A cysteine in a loop, followed by a proline and a helix rich in leucines and lysines, marks the binding site on this target, a sulfurtransferase TusA family protein from Cellvibrio. The binder is a helical miniprotein of 68 residues. All structures here are computed, and so are the effects on binding, which no experiment has checked.

Target sequence: MKDQEAGIPAALKVVESAAALNCPVNLEVDARQLACPLPLLKAKQGLRALAVGELLRVWSTDAGSLKDFVSFAHITGQVLEGFYGQDGYYCFLIRKQS

Starting binder sequence: QKEKEIMAEFGVDIEIMAKAFKYAEEDRELERRFERAEERFEENENEEDFRELLKVLKEIYEKFRAQQ

Here is the predicted structure of the unmutated complex.
């Protein structure tokens, strides 16, 4: 479900949904078992391979990943469209905007 | 873990890293240096290559921060 749109930067709108597990994406990046900052490095590399408008799913088991990916998307101008987290297992959907 | 300790040594946190990623897009030479350092670290996964990566990141960050 989308967040309220007015007055909130797109990079900060984050929706937790199990749909993130199966959403069709253009590229998968597996960063499970990697500690900070390695998941961000792999995500950055994945986004470089994508065209604007394409979608990346990143898998992580690092507990700080949500905060890290929220900051990453905001600062780099990408959109964190969704995530799902359970029992130390996370995935993130990042839409390339620039 | 070792990478976090090295990051702290260089004064690099996640925000600085993300800013450097963004700033690198503005300078092709620095972006190429950063990409080379990334590739070396991925291939070897050792402390020396990670330090070189952070050095380049910090150079990018400092250059563009001064221009803000």
């Amino acid at each position: 479900m989308k967040d309220q749109e007015a007055g909130i930067p797109a990079a900060l709108k984050v929706v937790e949904s199990a749909a993130a597990l199966n959403c069709p994406v253009n590229l998968e990046v597996d960063a499970r078992q990697l500690a900070c900052p390695l998941p961000l490095l792999k995500a950055k590399q994945g986004l470089r391979a994508l065209a604007v408008g394409e979608l990346l799913r990143v898998w992580s088991t690092d507990a700080g990943s949500l905060k890290d990916f929220v900051s990453f998307a905001h600062i780099t101008g990408q959109v964190l469209e969704g995530f799902y987290g359970q029992d130390g297992y996370y995935c993130f959907l990042i839409r390339k905007q620039s | 873990q070792k990478e976090k300790e090295i990051m702290a040594e260089f004064g690099v946190d996640i925000e600085i890293m993300a800013k450097a990623f963004k700033y690198a897009e503005e300078d092709r030479e620095l972006e190429r240096r950063f990409e080379r350092a990334e590739e070396r670290f991925e291939e070897n996964e050792n402390e020396e290559d990670f330090r070189e990566l952070l050095k380049v990141l910090k150079e990018i960050y400092e250059k563009f921060r001064a221009q803000q």

The site spans the target's loop at C36 and P37, its helix from L38 to R48, and another helical stretch from D68 to T76. Below, residues belong to the binder unless attributed to the target. Each step modifies the baseline, the best design so far.

Step 1. E3 in helix 1 rests against target P37, and F34 in helix 3 against target K44. What does E3P/F34Q do to the starting design?

Result: Predicted binding is improved, and both substitutions enter the baseline. P3 only grazes target C36 and P37, as Q34 does target K44. Elsewhere, Q1 loses a hydrogen bond to the target backbone, I14 reaches target P37, and E42 forms a salt bridge with target R48. The benefit may be indirect and cannot be assigned to either substitution alone.

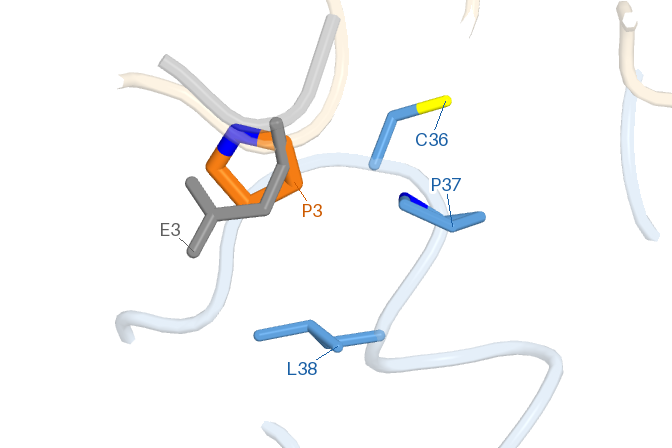
E3P beside target C36, P37 and L38, with the old side chain gray, the new one orange and target residues blue. Dashes in these pictures mark polar contacts in a single prediction; the discussion ignores those that don't recur across predictions.

Step 2. K4 brushes target C36, while K22 in helix 2 lies against target T76. How does K4D/K22Q fare?

Result: Predicted affinity falls sharply, so the baseline stays. D4 still brushes target C36, Q22 only skims target I75 and T76, and M7 and I14 lose contact with the target loop. Shorter side chains or the lost positive charges could be responsible.

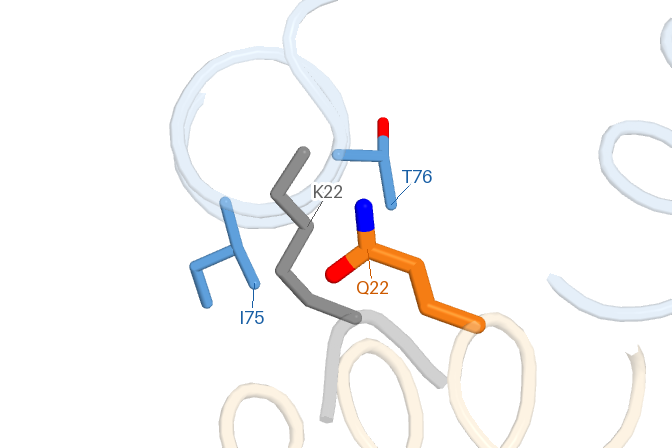
K22Q near target I75 and T76.

Step 3. F21 in helix 2 sits against target L41 and K44, and K4 is at the edge of target C36. What follows from K4R/F21V?

Result: The variant is far inferior by the score and is dropped. R4 contacts target C36 and forms salt bridges with target D62 and D68, but V21 retains only target K44, and I14 leaves the target loop. The new charge pairs apparently cannot repay the lost nonpolar packing.

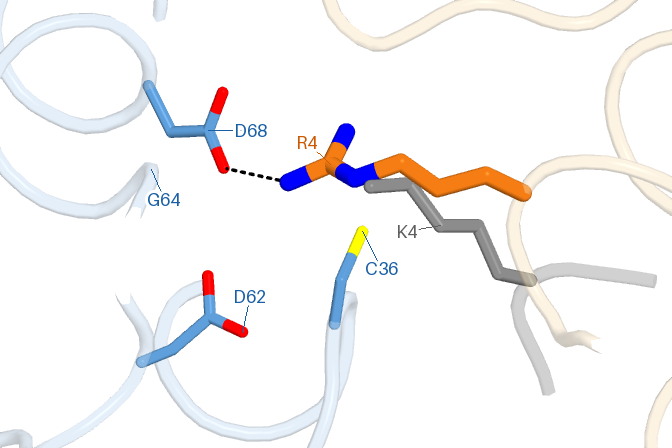
K4R with target C36, D62, G64 and D68.

Step 4. M17 in helix 2 spans target P37 and L41, next to F21 on target L41 and K44. What is the effect of M17V/F21Y?

Result: Predicted binding is reduced, and neither substitution is kept. Y21 preserves the phenylalanine's contacts, whereas V17 makes only faint contact with target L40. Valine probably lacks methionine's reach, though a cost from the tyrosine hydroxyl cannot be excluded.

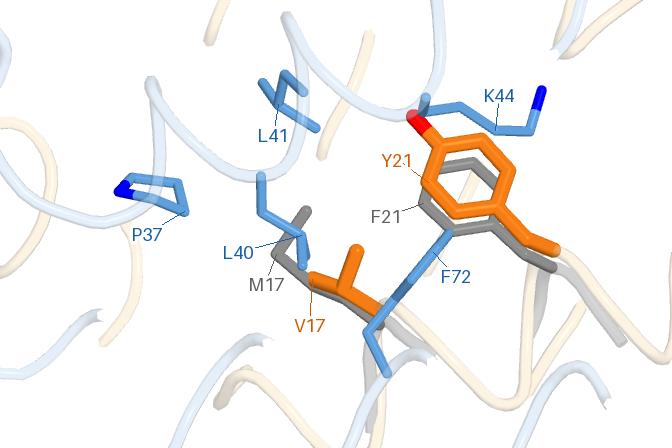
M17V and F21Y among target P37, L40, L41, K44 and F72.

Step 5. M7 in helix 1 touches target P37, and K22 touches target T76. How does M7I/K22F compare with the baseline?

Result: The pair is predicted to be strongly deleterious and is discarded. The binder shifts position: I7 meets target C36 and P37, I14 loses both, and F22 finds no lasting partner. A branched residue at position 7 may crowd the loop, or K22 may be needed to steady helix 2.

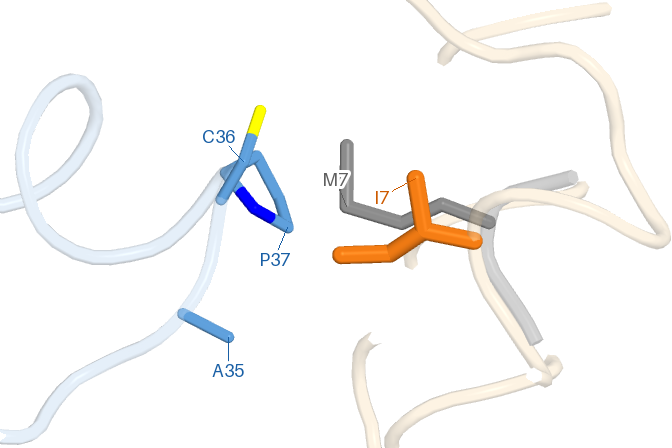
M7I by target A35, C36 and P37, with the old binder laid onto the new pose.

Step 6. K19 leans on target I75, and F21 covers target L41 and K44. What happens with K19V/F21D?

Result: Predicted affinity falls, and the baseline holds. D21 forms a salt bridge with target K44 but gives up target L41, which L53 now touches, and V19 scarcely reaches target I75. A carboxylate is probably costly to bury beside a leucine.

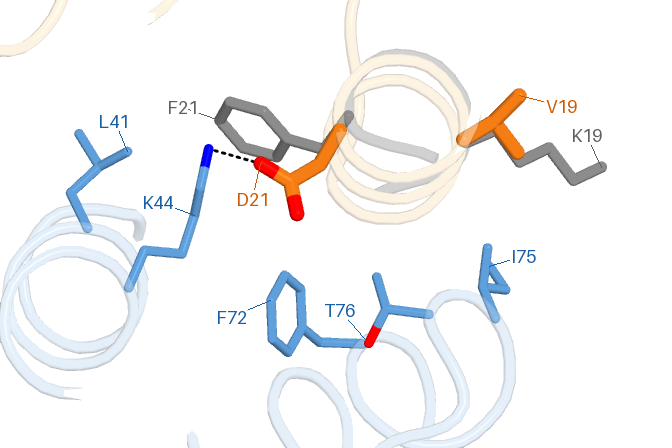
K19V and F21D facing target L41, K44, F72 and I75.

Step 7. M17 contacts target P37 and L41, while E45, in a binder loop, forms a salt bridge with target K42. Where does M17Y/E45Q lead?

Result: This design is inferior by the score and is set aside. Y17 keeps target P37 and trades target L41 for L40, while binder Q45 has no stable contact. I14 also loses the target loop, so crowding by the ring and the missing salt bridge are both plausible causes.

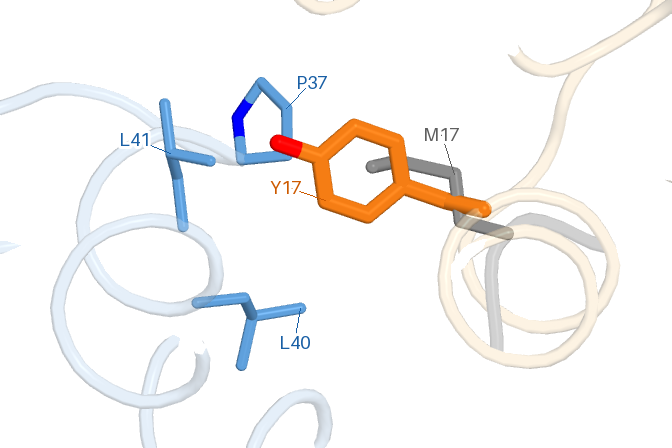
M17Y with target P37, L40 and L41.

Step 8. K19 and K22 lie along target I75 and T76, respectively. What does K19V/K22T change?

Result: Predicted binding is greatly reduced, and both lysines stay. V19 maintains contact with target I75, but T22 only grazes target I75 and T76. The salt bridges made by E42 and E45 also vanish. Every replacement of K22 so far accompanies a large loss, suggesting that its length or charge matters, though it never changes alone.

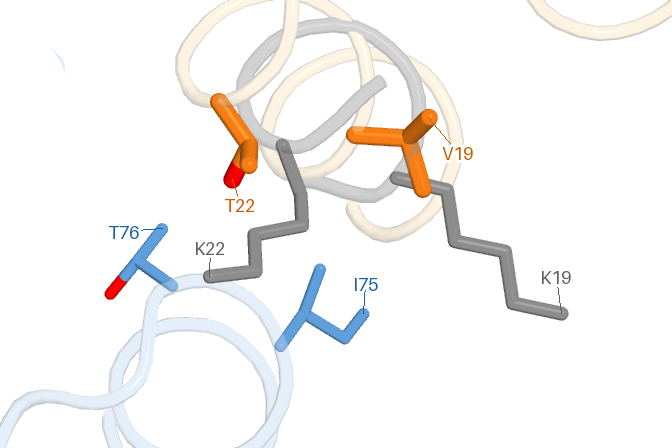
K19V and K22T opposite target I75 and T76.

Step 9. I14 in helix 2 nestles among target C36, P37, L40 and D68, and E45 pairs with target K42. What comes of I14Y/E45K?

Result: Predicted affinity falls steeply, leaving the baseline in place. Y14 touches the same target residues, but M7 loses target P37, and K45 has no steady partner. The ring may be too bulky, and the charge reversal may repel target K42.

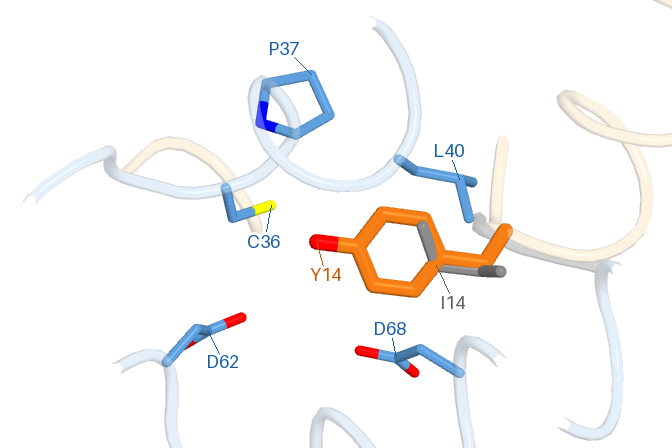
I14Y amid target C36, P37, L40, D62 and D68.

Step 10. Suppose E45 stays, and the same change to I14 at the target loop is combined with replacing F21, the neighbor of target L41 and K44. How does I14Y/F21V do?

Result: It is far inferior by the score and is not adopted. Y14 again keeps the isoleucine's partners while M7 loses target P37, and V21 no longer reaches target L41. The recurring loss at M7 suggests crowding by tyrosine, but F21V also features in the large decline of step 3.

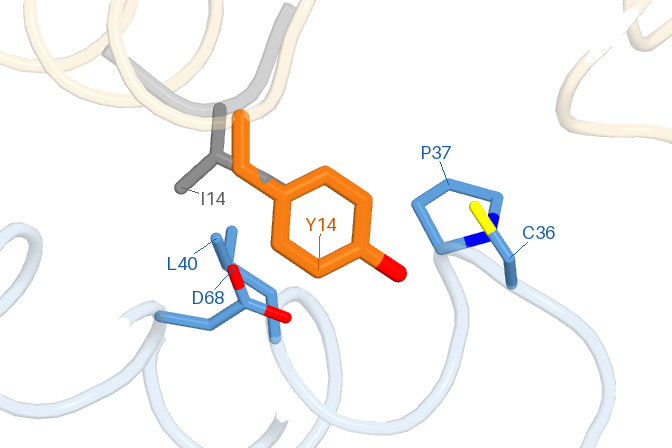
I14Y against target C36, P37, L40 and D68.

Step 11. K19 contacts target I75, while E42 in helix 3 touches target Q45 and pairs with target R48. What is expected of K19Y/E42D?

Result: Predicted binding is essentially unchanged, so the baseline is retained. Y19 still lies against target I75, and D42 moves its salt bridge to target K42. With several positive residues nearby, one charge pair can seemingly stand in for another.

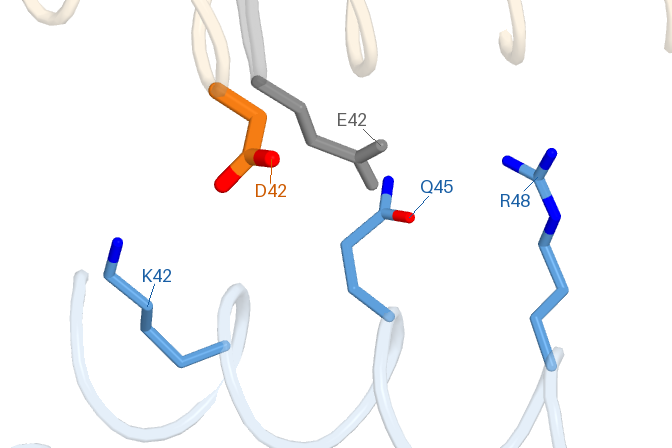
E42D with target K42, Q45 and R48.

Step 12. I14 contacts target C36, P37, L40 and D68, and F21 contacts target L41 and K44. What if both become polar, in I14T/F21Q?

Result: The pair is predicted to be roughly neutral and is not carried forward. T14 leaves the target loop but keeps target L40 and hydrogen bonds to target D68. Q21 hydrogen bonds to target K44 and touches target F72. These bonds, with some packing preserved, probably offset the lost nonpolar contact.

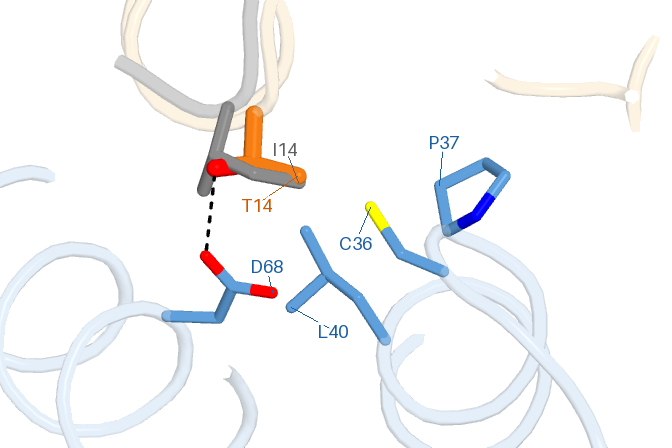
I14T near target C36, P37, L40 and D68.

Step 13. Leucine is an isomer of I14, which adjoins the target loop, and glutamine is a neutral counterpart of E45, which pairs with target K42. How does I14L/E45Q perform?

Result: Predicted binding is much reduced, and the variant is dropped. L14 holds target L40 and D68 but misses target C36 and P37, while binder Q45 exchanges the salt bridge for contact with target L38. A18 also loses target F72. Branching at position 14 may influence how helix 2 sits, with the lost charge perhaps adding to the cost.

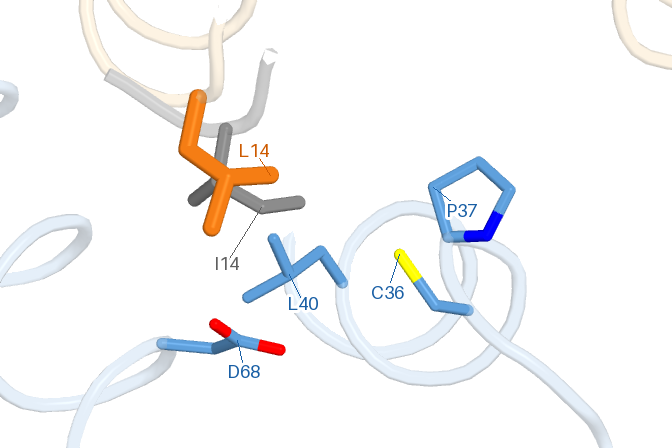
I14L beside target C36, P37, L40 and D68.

Step 14. M7 and F50, the latter in helix 4, both press against target P37. What does M7I/F50L bring?

Result: Predicted affinity falls a long way, and the baseline stands. I7 moves to target C36, and L50 still touches target P37. A thinner cover over the proline may contribute, but the contacts do not fully explain so large a loss.

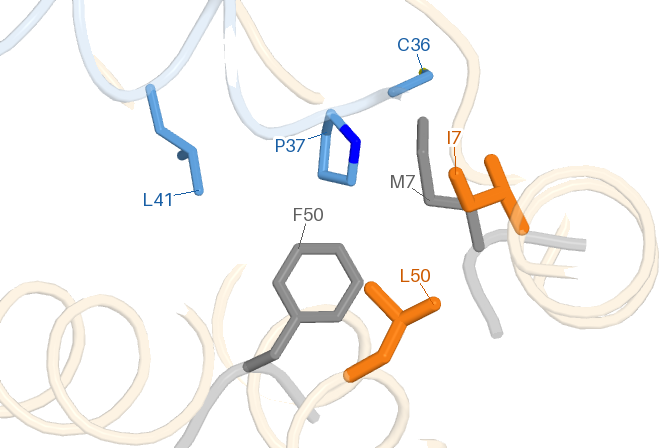
M7I and F50L around target C36, P37 and L41.

Step 15. K4 lightly contacts target C36, and I14 sits among target C36, P37, L40 and D68. What happens when they trade identities in K4I/I14K?

Result: The swap is predicted to be highly deleterious and is discarded. The binder cannot be placed reliably, so its contacts are unknown. One possible cause is the cost of putting a charge into the largely nonpolar surroundings of position 14.

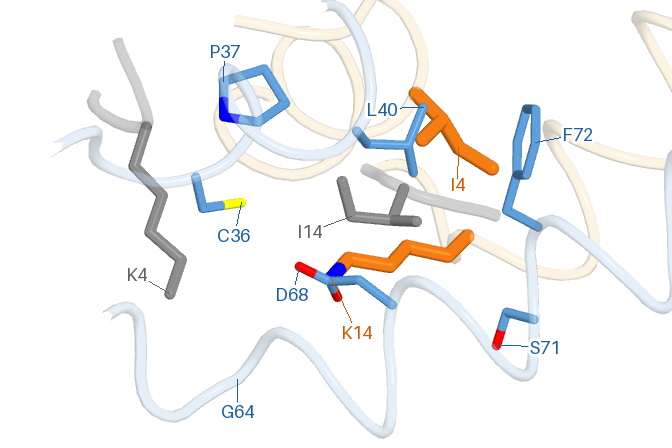
K4I and I14K near target C36, P37, L40 and D68, with the variant laid onto the earlier design's pose.

Step 16. With I14 between the target loop and target D68, and E45 paired with target K42, what does I14S/E45V do?

Result: Predicted binding is reduced, and the baseline is kept. S14 hydrogen bonds to target D68 but has none of isoleucine's packing, and V45 merely brushes target L38. Serine lacks the methyl group that may help threonine reach target L40, although the broken salt bridge could equally explain the decline.

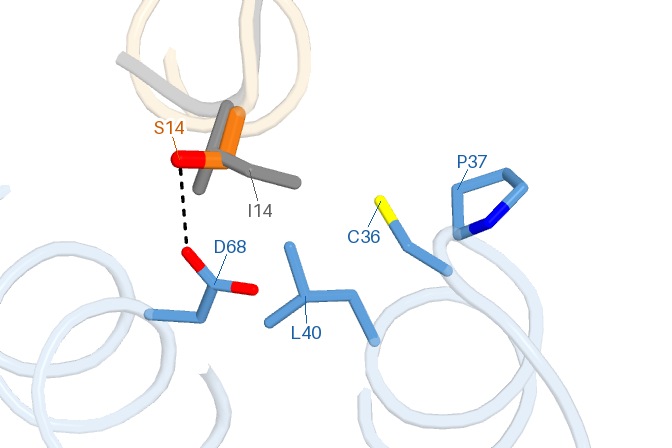
I14S with target C36, P37, L40 and D68.

Step 17. A18 in helix 2 faces target F72 and I75, and E42 contacts target Q45 and R48. How does A18L/E42N turn out?

Result: Predicted affinity rises, and both substitutions join the baseline. L18 adds target S71 to the alanine's partners, while N42 keeps target Q45 without the salt bridge. M17 gains target L40, and I14 loses target D68. Fuller coverage of the nonpolar patch by leucine is a likely reason, but no variant separates the two substitutions.

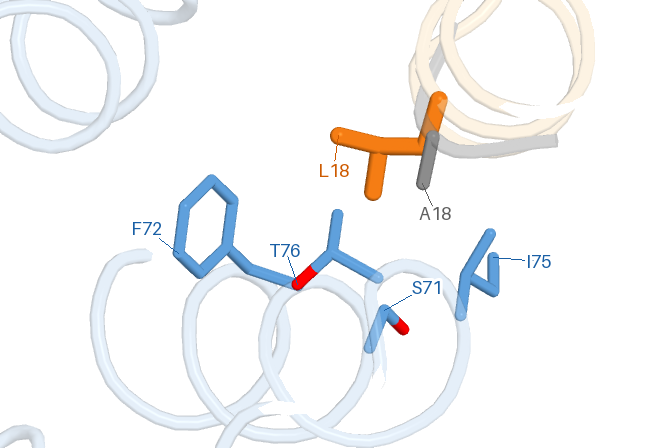
A18L against target S71, F72, I75 and T76.

The best design overall carries E3P/A18L/F34Q/E42N. It is far superior to the start by the score, and its interface is modelled with confidence.

Final binder sequence: QKPKEIMAEFGVDIEIMLKAFKYAEEDRELERRQERAEERFNENENEEDFRELLKVLKEIYEKFRAQQ

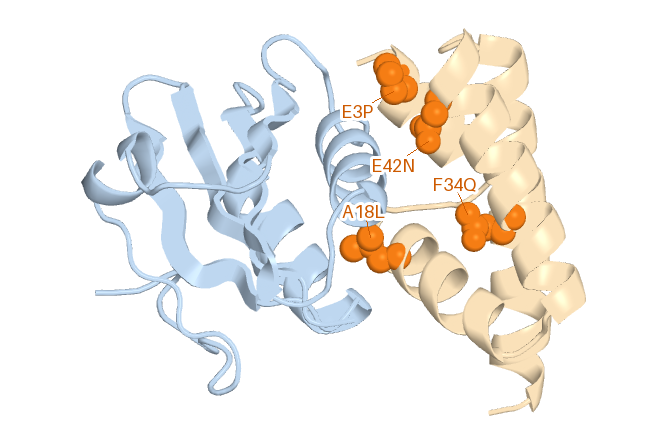
The final complex, with the target pale blue, the binder pale orange and side chains that differ from the start as orange spheres.

The predictions favor a nonpolar center with acidic residues alongside, although paired substitutions make each single-position preference an inference. The target loop at C36 and P37 is covered by K4, M7, I14, M17 and F50. The target's L38, L40 and L41 meet flexible M17 and aromatic F21 and F41, and the patch at target S71, F72 and I75 suits leucine at position 18. Glutamates at binder positions 38, 39 and 45 complement target K44, R48 and K42, respectively, whereas position 42 need not be charged. Position 19 tolerates tyrosine, and threonine at 14 with glutamine at 21 roughly breaks even, each combining a hydrogen bond with some packing.

The same predictions disfavor designs that replace K4, K22 or E45, put isoleucine at 7, or put valine or tyrosine at 17. They also disfavor those with tyrosine, leucine, lysine or serine at 14, or valine or aspartate at 21. Added salt bridges do not rescue predicted binding in designs that lose packing around target P37 and L41.